Student: Which surface of the target does the binder cover?

Tutor: The target is the ribonuclease P protein component of a Chlorobiota bacterium. The binder, an 89-residue miniprotein, lays two helices across a pair of target helices, one of which leads into the C-terminal tail. Every structure and binding effect here comes from computation, and none is measured.

Student: These are the sequences.

Target: MVKLRPLKRRKEIQHLWEQGQRLTSAMMTVVVLYREGENKGDVGYVVSVPRRRVRQAVERNRLRRLMRAALCTAVKQMQSTEGDIPFRAVGLVWRGSEEKPVKRLRLWDILPQVRELLRRAWEGCL

Starting binder: SEEEKAEIRRQAASLAEFASETVARLKRNIPRYKRMIRAIKASPEAGTPEGKAMIRKLRRATRRRKKRIPRIKRNTKRTVKEMLAKLNQ

This is the structural model for those sequences.
Amino acid sequence: MVKLRPLKRRKEIQHLWEQGQRLTSAMMTVVVLYREGENKGDVGYVVSVPRRRVRQAVERNRLRRLMRAALCTAVKQMQSTEGDIPFRAVGLVWRGSEEKPVKRLRLWDILPQVRELLRRAWEGCL
Amino acid sequence: SEEEKAEIRRQAASLAEFASETVARLKRNIPRYKRMIRAIKASPEAGTPEGKAMIRKLRRATRRRKKRIPRIKRNTKRTVKEMLAKLNQ
């Protein structure tokens, strides 16, 4: 079972943002780097909640935790169903929510969009 | 406990839903790729290296999607069975 590893090195994070494929939904943007060959390591990740989007630090921290949980759930589901994960690294960037304030968001509000974004990213791997 | 059993059932349902949605998307993409191949073949690009390369790419994508569908169904069935077996422990 592949695990998610937080990206901590600045150069790795910068490489993801600069070279990754971007897909956007209403609430989030996903950025992915695909595996090359038989790479079998952990999937690197980073979540970003820009201060201009969510002004209060407490809300940003809570939202980052939700985004990490949604990503972990979606990747585990992909691994269980596909037997493999095409991503070397995944970034999630918060965009906003029109239907609920951030303090009312729950995992079930964001998980469907994370799943859809990752499915789209996989389908983009021709 | 009953809470643990309810959580296992929720997780199994969530996985089955995810797998079903993935298969549905793959099934929609296959005819779309076939339509794109037909469109290229009917265009001036059909005889060009670029057109031929795109057709090869779309054919490979179609074959890969067709192979993924039965694999997803098998893996999901196995995983759900393993999750539900925990309810009897």

Each step alters the incumbent, the best design so far. The first substitution is I72K, in the binder's second helix, where Ile72 rests against the target's Thr81 and Glu82. Is it a predicted improvement or a regression?

Tutor: Neither; it performs about on par, and the incumbent stays. Lysine hydrogen-bonds to Thr81 and forms a salt bridge with Glu82, but the binder's first helix loses contacts with the target's Gln77 and Ser80. The gains and losses may cancel.

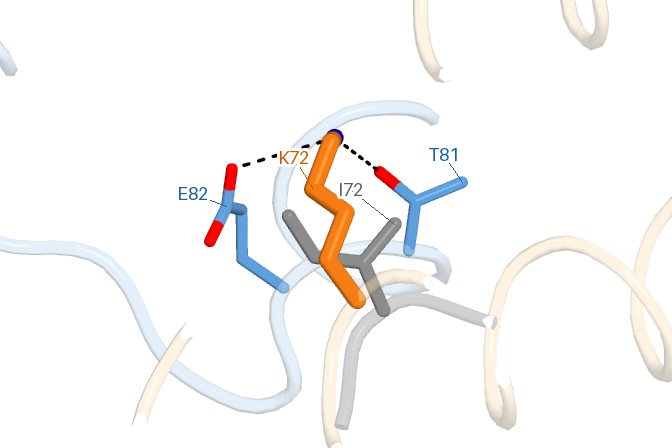
I72K beside the target's Thr81 and Glu82, with the old side chain gray, the new one orange and target residues blue. Here and below, any dashes link polar atoms that lie close in one sampled model; the description keeps to bonds found in a majority of the models.

Student: Binder Arg71 forms a salt bridge with the target's Glu82 and hydrogen-bonds to its backbone. How would you characterise the predicted outcome of R71A?

Tutor: Impaired binding, and the variant has no reliable placement on the target. Alanine can supply neither interaction, which suggests that this hold on Glu82 matters.

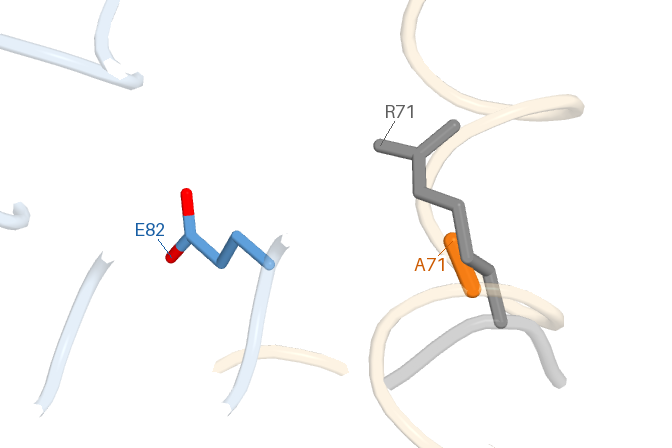
R71A with the target's Glu82.

Student: A helical turn along, binder Asn75 sits against the target's Thr81 and hydrogen-bonds to its backbone. Would you keep N75A or drop it?

Tutor: Drop it; predicted binding suffers. Its position on the target is also uncertain. A methyl group cannot replace the amide's hydrogen bond, which probably helps locate the second helix.

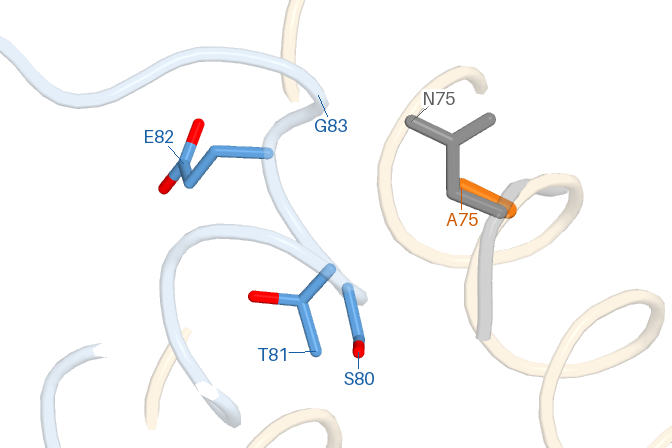
L-shaped or not, the N75A variant is shown laid onto the earlier design's pose, near the target's Thr81 and Glu82.

Student: In the binder's first helix, Leu26 only grazes the target's Glu123. Is L26Y expected to be an improvement or a regression?

Tutor: A regression, with no dependable bound arrangement. So slight a contact does not explain it, though the larger ring might disturb packing within the binder.

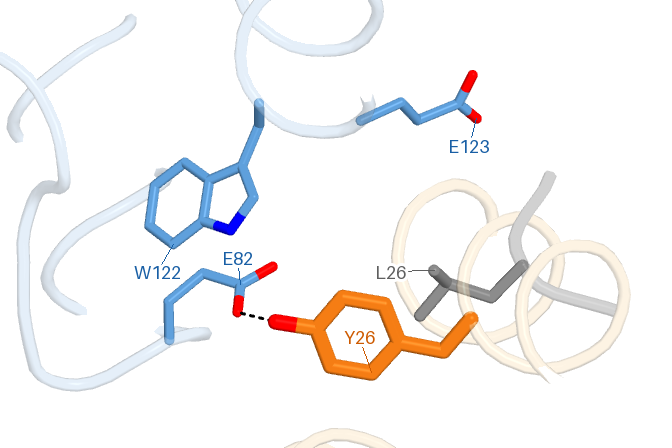
L26Y with the target's Glu82, Trp122 and Glu123.

Student: Next come S1G and R65A together. Binder Ser1 has no lasting target contact, while Arg65, in the second helix, bonds to both the side chain and backbone of the target's Glu123. What is the predicted outcome?

Tutor: Greatly improved binding, so both enter the incumbent. Neither new residue holds a steady contact. Elsewhere, binder Phe18 gains packing against the target's Thr81, and binder Arg25 no longer sits close to the like-charged target Arg119. Less positive charge may help an arginine-rich binder settle on a basic protein, but neither substitution can be credited alone.

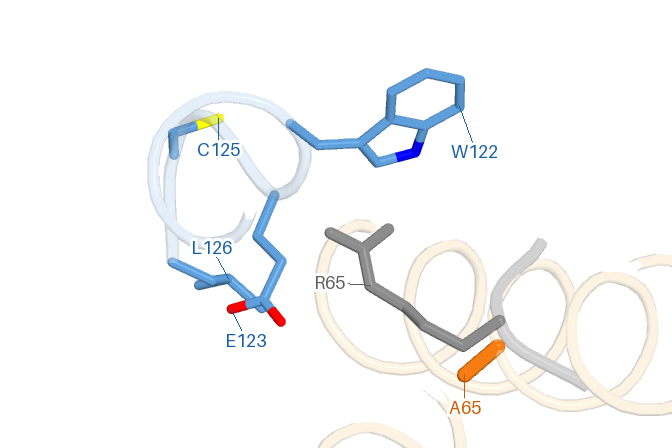
R65A near the target's Trp122, Glu123 and Leu126.

Student: In the first helix, binder Leu15 packs against the target's Gln77, Ser80 and Thr81, and binder Glu17 pairs with the target's Arg115. Would you keep L15D with E17M?

Tutor: Drop them; predicted binding suffers badly, and no trustworthy complex emerges. Aspartate puts charge where a hydrocarbon sat, while methionine cannot form the salt bridge. Either could be responsible.

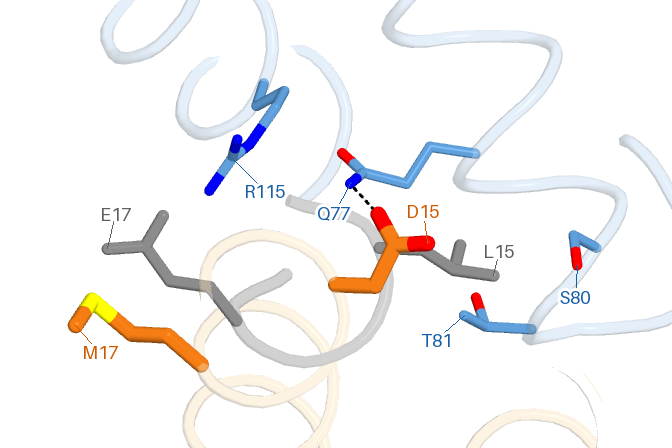
L15D and E17M with the target's Gln77, Ser80, Thr81 and Arg115.

Student: What about L15E alone, replacing the leucine on that same patch? Does the prediction show an improvement or a regression?

Tutor: A large regression, again without a reliable placement. Here the damage traces to position 15. The target residues are polar but uncharged, and leucine probably fits against their carbon atoms, whereas a carboxylate would give up water without finding a countercharge.

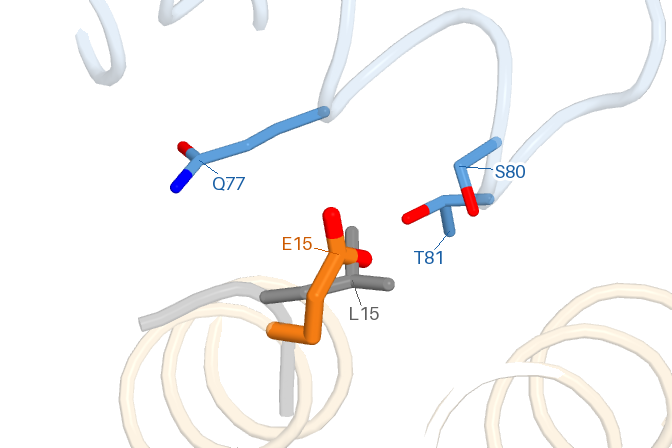
L15E with the target's Gln77, Ser80 and Thr81.

Student: Binder Arg25, also in the first helix, forms salt bridges with the target's Glu116 and Glu123 and leans on the latter. Characterise the predicted outcome of R25F.

Tutor: Improved binding, and Phe25 joins the incumbent. The ring lies against the target's Arg119, Arg120 and Glu123. That glutamate also gains a hydrogen bond from binder Tyr33 and a salt bridge from binder Arg68. Long charged side chains have hydrocarbon stems, and covering those with a neutral ring seems worth more here than the lost salt bridges.

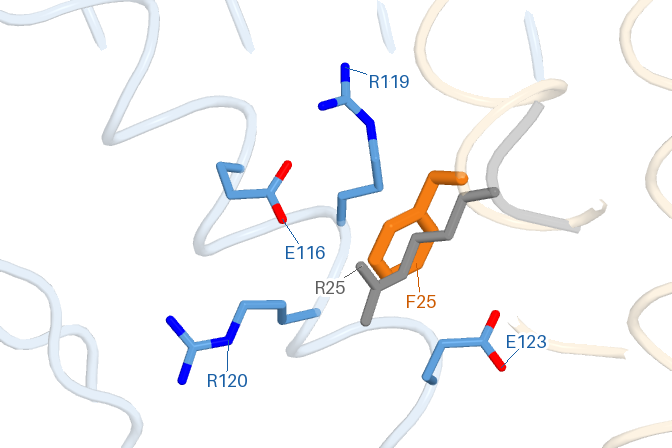
R25F among the target's Glu116, Arg119, Arg120 and Glu123.

Student: L15Y puts a ring where the binder's leucine meets the target's Gln77, Ser80 and Thr81. Keep it or drop it?

Tutor: Drop it; modelled binding falls sharply. Tyrosine still reaches Gln77 and Ser80 but loses Thr81, and a salt bridge gained between binder Glu21 and target Arg115 does not compensate. Since tyrosine is uncharged, shape seems to matter here too.

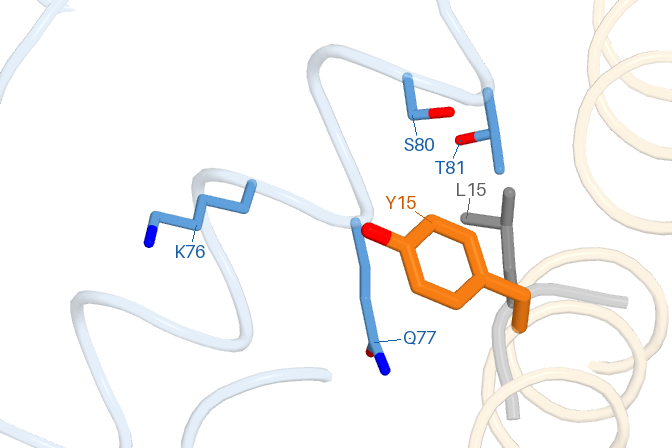
L15Y with the target's Gln77, Ser80 and Thr81.

Student: Now F25K with R60W. Binder Phe25 covers the target's Arg119, Arg120 and Glu123, and Arg60, in the second helix, just brushes the target's Leu126. Is this a predicted improvement or regression?

Tutor: A large regression. Lysine retains packing with Arg119 and Glu123 but loses Arg120, and tryptophan finds no steady partner. Trading the ring for a positive charge beside arginines is a plausible cause, although R60W may contribute.

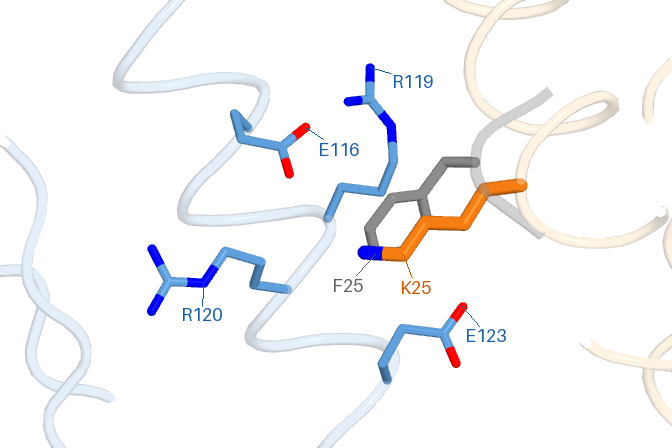
F25K with the target's Arg119, Arg120 and Glu123.

Student: Binder Thr22, in the first helix, touches and hydrogen-bonds to the target's Arg119, while binder Arg71 grips the target's Glu82. What is computed for T22Y with R71F?

Tutor: Severely impaired binding. Tyrosine packs against the target's Met78, Glu82 and Arg119, and its hydrogen bond goes to Glu82 instead of Arg119. Phenylalanine merely rests on Glu82. The added packing apparently cannot replace the original polar bonds, but the blame cannot be divided.

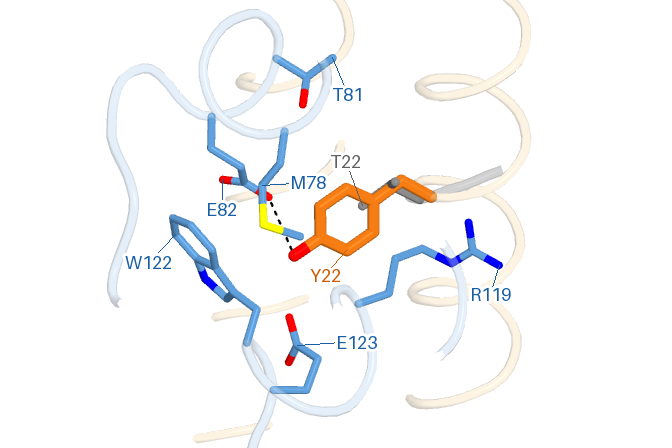
T22Y with the target's Met78, Glu82 and Arg119.

Student: N75V replaces the binder asparagine that bonds to the backbone of the target's Thr81. Would you keep it?

Tutor: Drop it; binding is predicted to weaken. Valine packs against the target's Thr81 and Glu82, and other binder residues pick up contacts with Ser80 and Thr81. Like alanine, however, it has no side-chain hydrogen bond to offer, which strengthens the case for the amide.

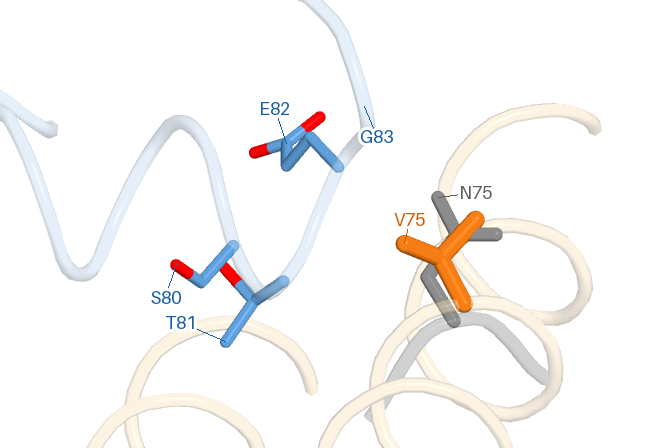
N75V beside the target's Ser80, Thr81 and Glu82.

Student: Further along the second helix, binder Thr79 hardly reaches the target's Ser80. Is T79I an expected improvement or regression?

Tutor: Neither; it is roughly level, so the incumbent keeps threonine. Isoleucine packs against Ser80 while binder Leu15 loses that contact, so one may simply substitute for the other. Binder Glu21 also pairs with the target's Arg115, without evident benefit.

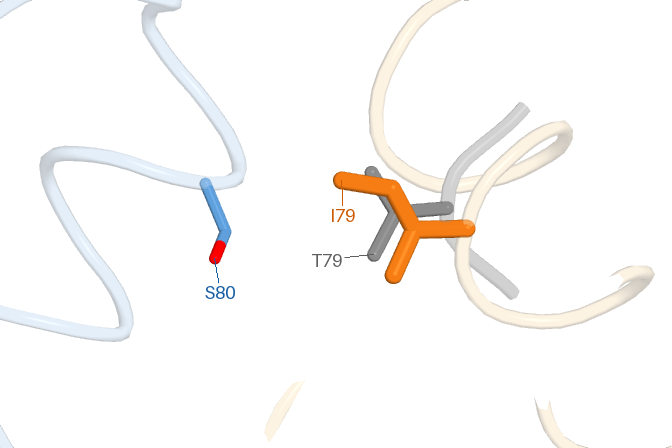
T79I with the target's Ser80.

Student: T22D offers an acid in place of the binder threonine that touches and hydrogen-bonds to the target's Arg119. How would you characterise predicted binding?

Tutor: Strongly impaired, with no credible bound position. Aspartate could in principle pair with arginine, but the target's Glu82 is also nearby and may repel it. A small, neutral side chain seems to suit this spot.

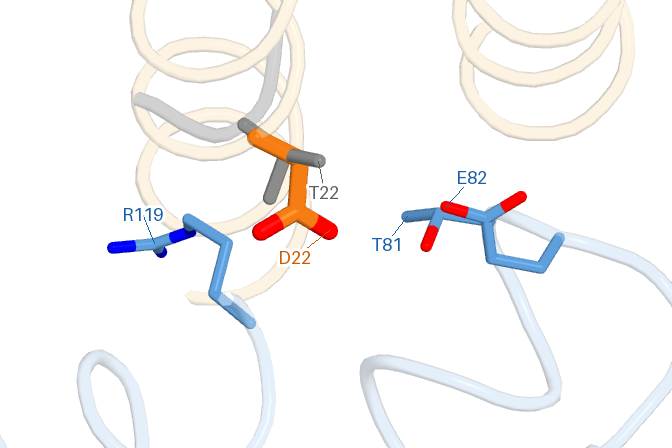
The T22D variant laid onto the earlier design's pose, with the target's Thr81, Glu82 and Arg119.

Student: Binder Gln11, in the first helix, makes no persistent contact with the target. Would you keep Q11E or drop it?

Tutor: Keep it; predicted binding improves, and this becomes the incumbent. Glutamate makes no steady contact either, so the interface does not explain the gain. It might steady the binder's helix or ease long-range repulsion between two positively charged proteins.

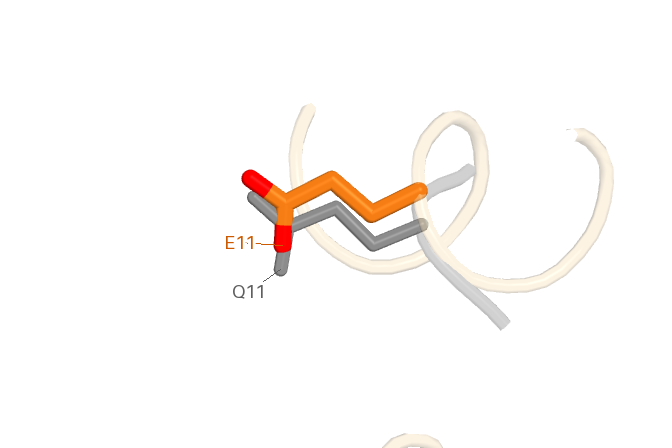
Q11E, with no target residue close enough to be drawn.

Student: E17K comes with F25N. Binder Glu17 pairs with the target's Arg115, and Phe25 lies across the target's Arg119, Arg120 and Glu123. Is the prediction an improvement or a regression?

Tutor: A large regression. Lysine has no stable partner, and asparagine makes just a hydrogen bond to Glu123. Binder Ser14, Leu15 and Phe18 also lose contacts around the target's Gln77 and Ser80. Both the charge reversal and the missing ring could loosen the first helix.

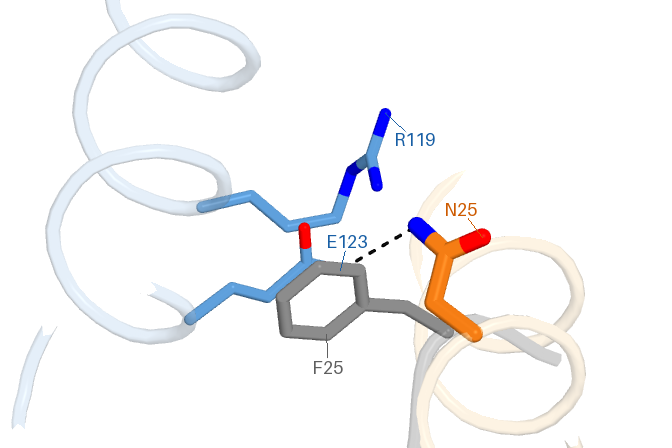
F25N with the target's Arg119 and Glu123, the old binder laid onto the new pose.

Student: Consider L15I with K57R. Binder Leu15 spans the target's Gln77, Ser80 and Thr81, and Lys57, in the second helix, rests on the target's Leu126. What is the expected outcome?

Tutor: Impaired binding. Isoleucine keeps only Gln77, and arginine scarcely meets Leu126, which also loses its contacts with binder Arg32 and Leu58. Both substitutions are chemically conservative, yet packing thins at both sites, so either may account for the decline.

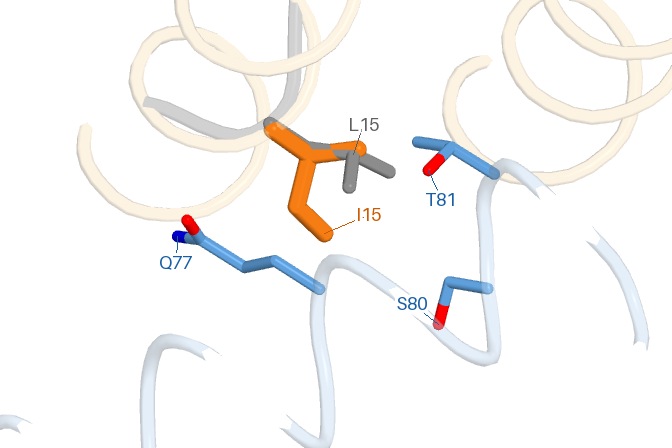
L15I with the target's Gln77, Ser80 and Thr81.

Student: R71Y replaces the binder arginine that bonds to the side chain and backbone of the target's Glu82. Keep it or drop it?

Tutor: Drop it; modelled binding suffers. Tyrosine packs against Glu82 but makes neither bond, and binder Glu21 pairing with target Arg115 does not rescue it. Together with the alanine result, this suggests that arginine's charge and hydrogen bonding matter more than its bulk.

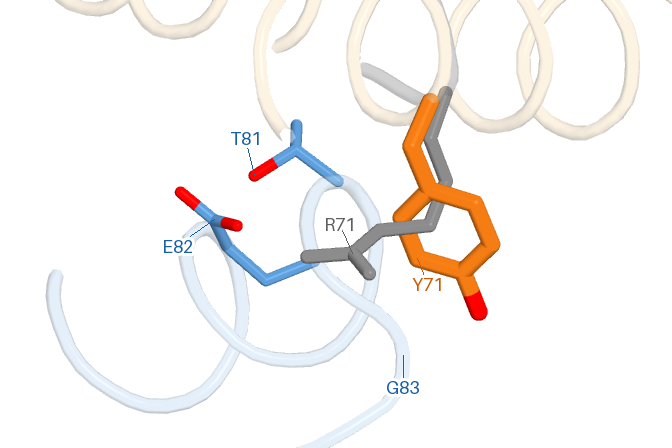
R71Y near the target's Thr81, Glu82 and Gly83.

Student: Which design is best overall?

Tutor: The one carrying S1G, Q11E, R25F and R65A. It is predicted to bind far better than the starting design, with a confidently modelled interface.

Final binder: GEEEKAEIRREAASLAEFASETVAFLKRNIPRYKRMIRAIKASPEAGTPEGKAMIRKLRRATRRAKKRIPRIKRNTKRTVKEMLAKLNQ

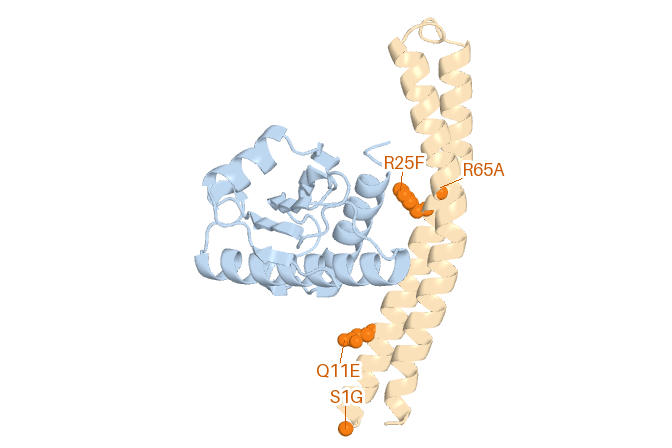
The whole final complex, with the target pale blue, the binder pale orange and side chains that differ from the start as orange spheres.

Student: So what does this target want from a binder?

Tutor: On the binder's first helix, the predictions favor leucine at 15 against the target's Gln77, Ser80 and Thr81, a small neutral hydrogen-bonding residue at 22 beside Arg119, and an aromatic ring at 25 over Arg119, Arg120 and Glu123. Binder Phe18 adds packing, and binder Glu17 and Glu21 pair with the target's Arg115 and Arg119, though none of these is tested alone.

On the second helix, they favor arginine at 71 for the target's Glu82 and asparagine at 75 for the backbone of Thr81. Binder Arg68 bridges the target's Glu82 and Glu123, while binder Lys57 and Leu58 help cover its terminal Leu126. Positions 72 and 79 tolerate the substitutions tried, and less positive net charge on the binder may help.

The predictions argue against acids at binder positions 15 and 22, tyrosine at 15 or 26, and exchanging the polar bonds at 71 and 75 for packing alone.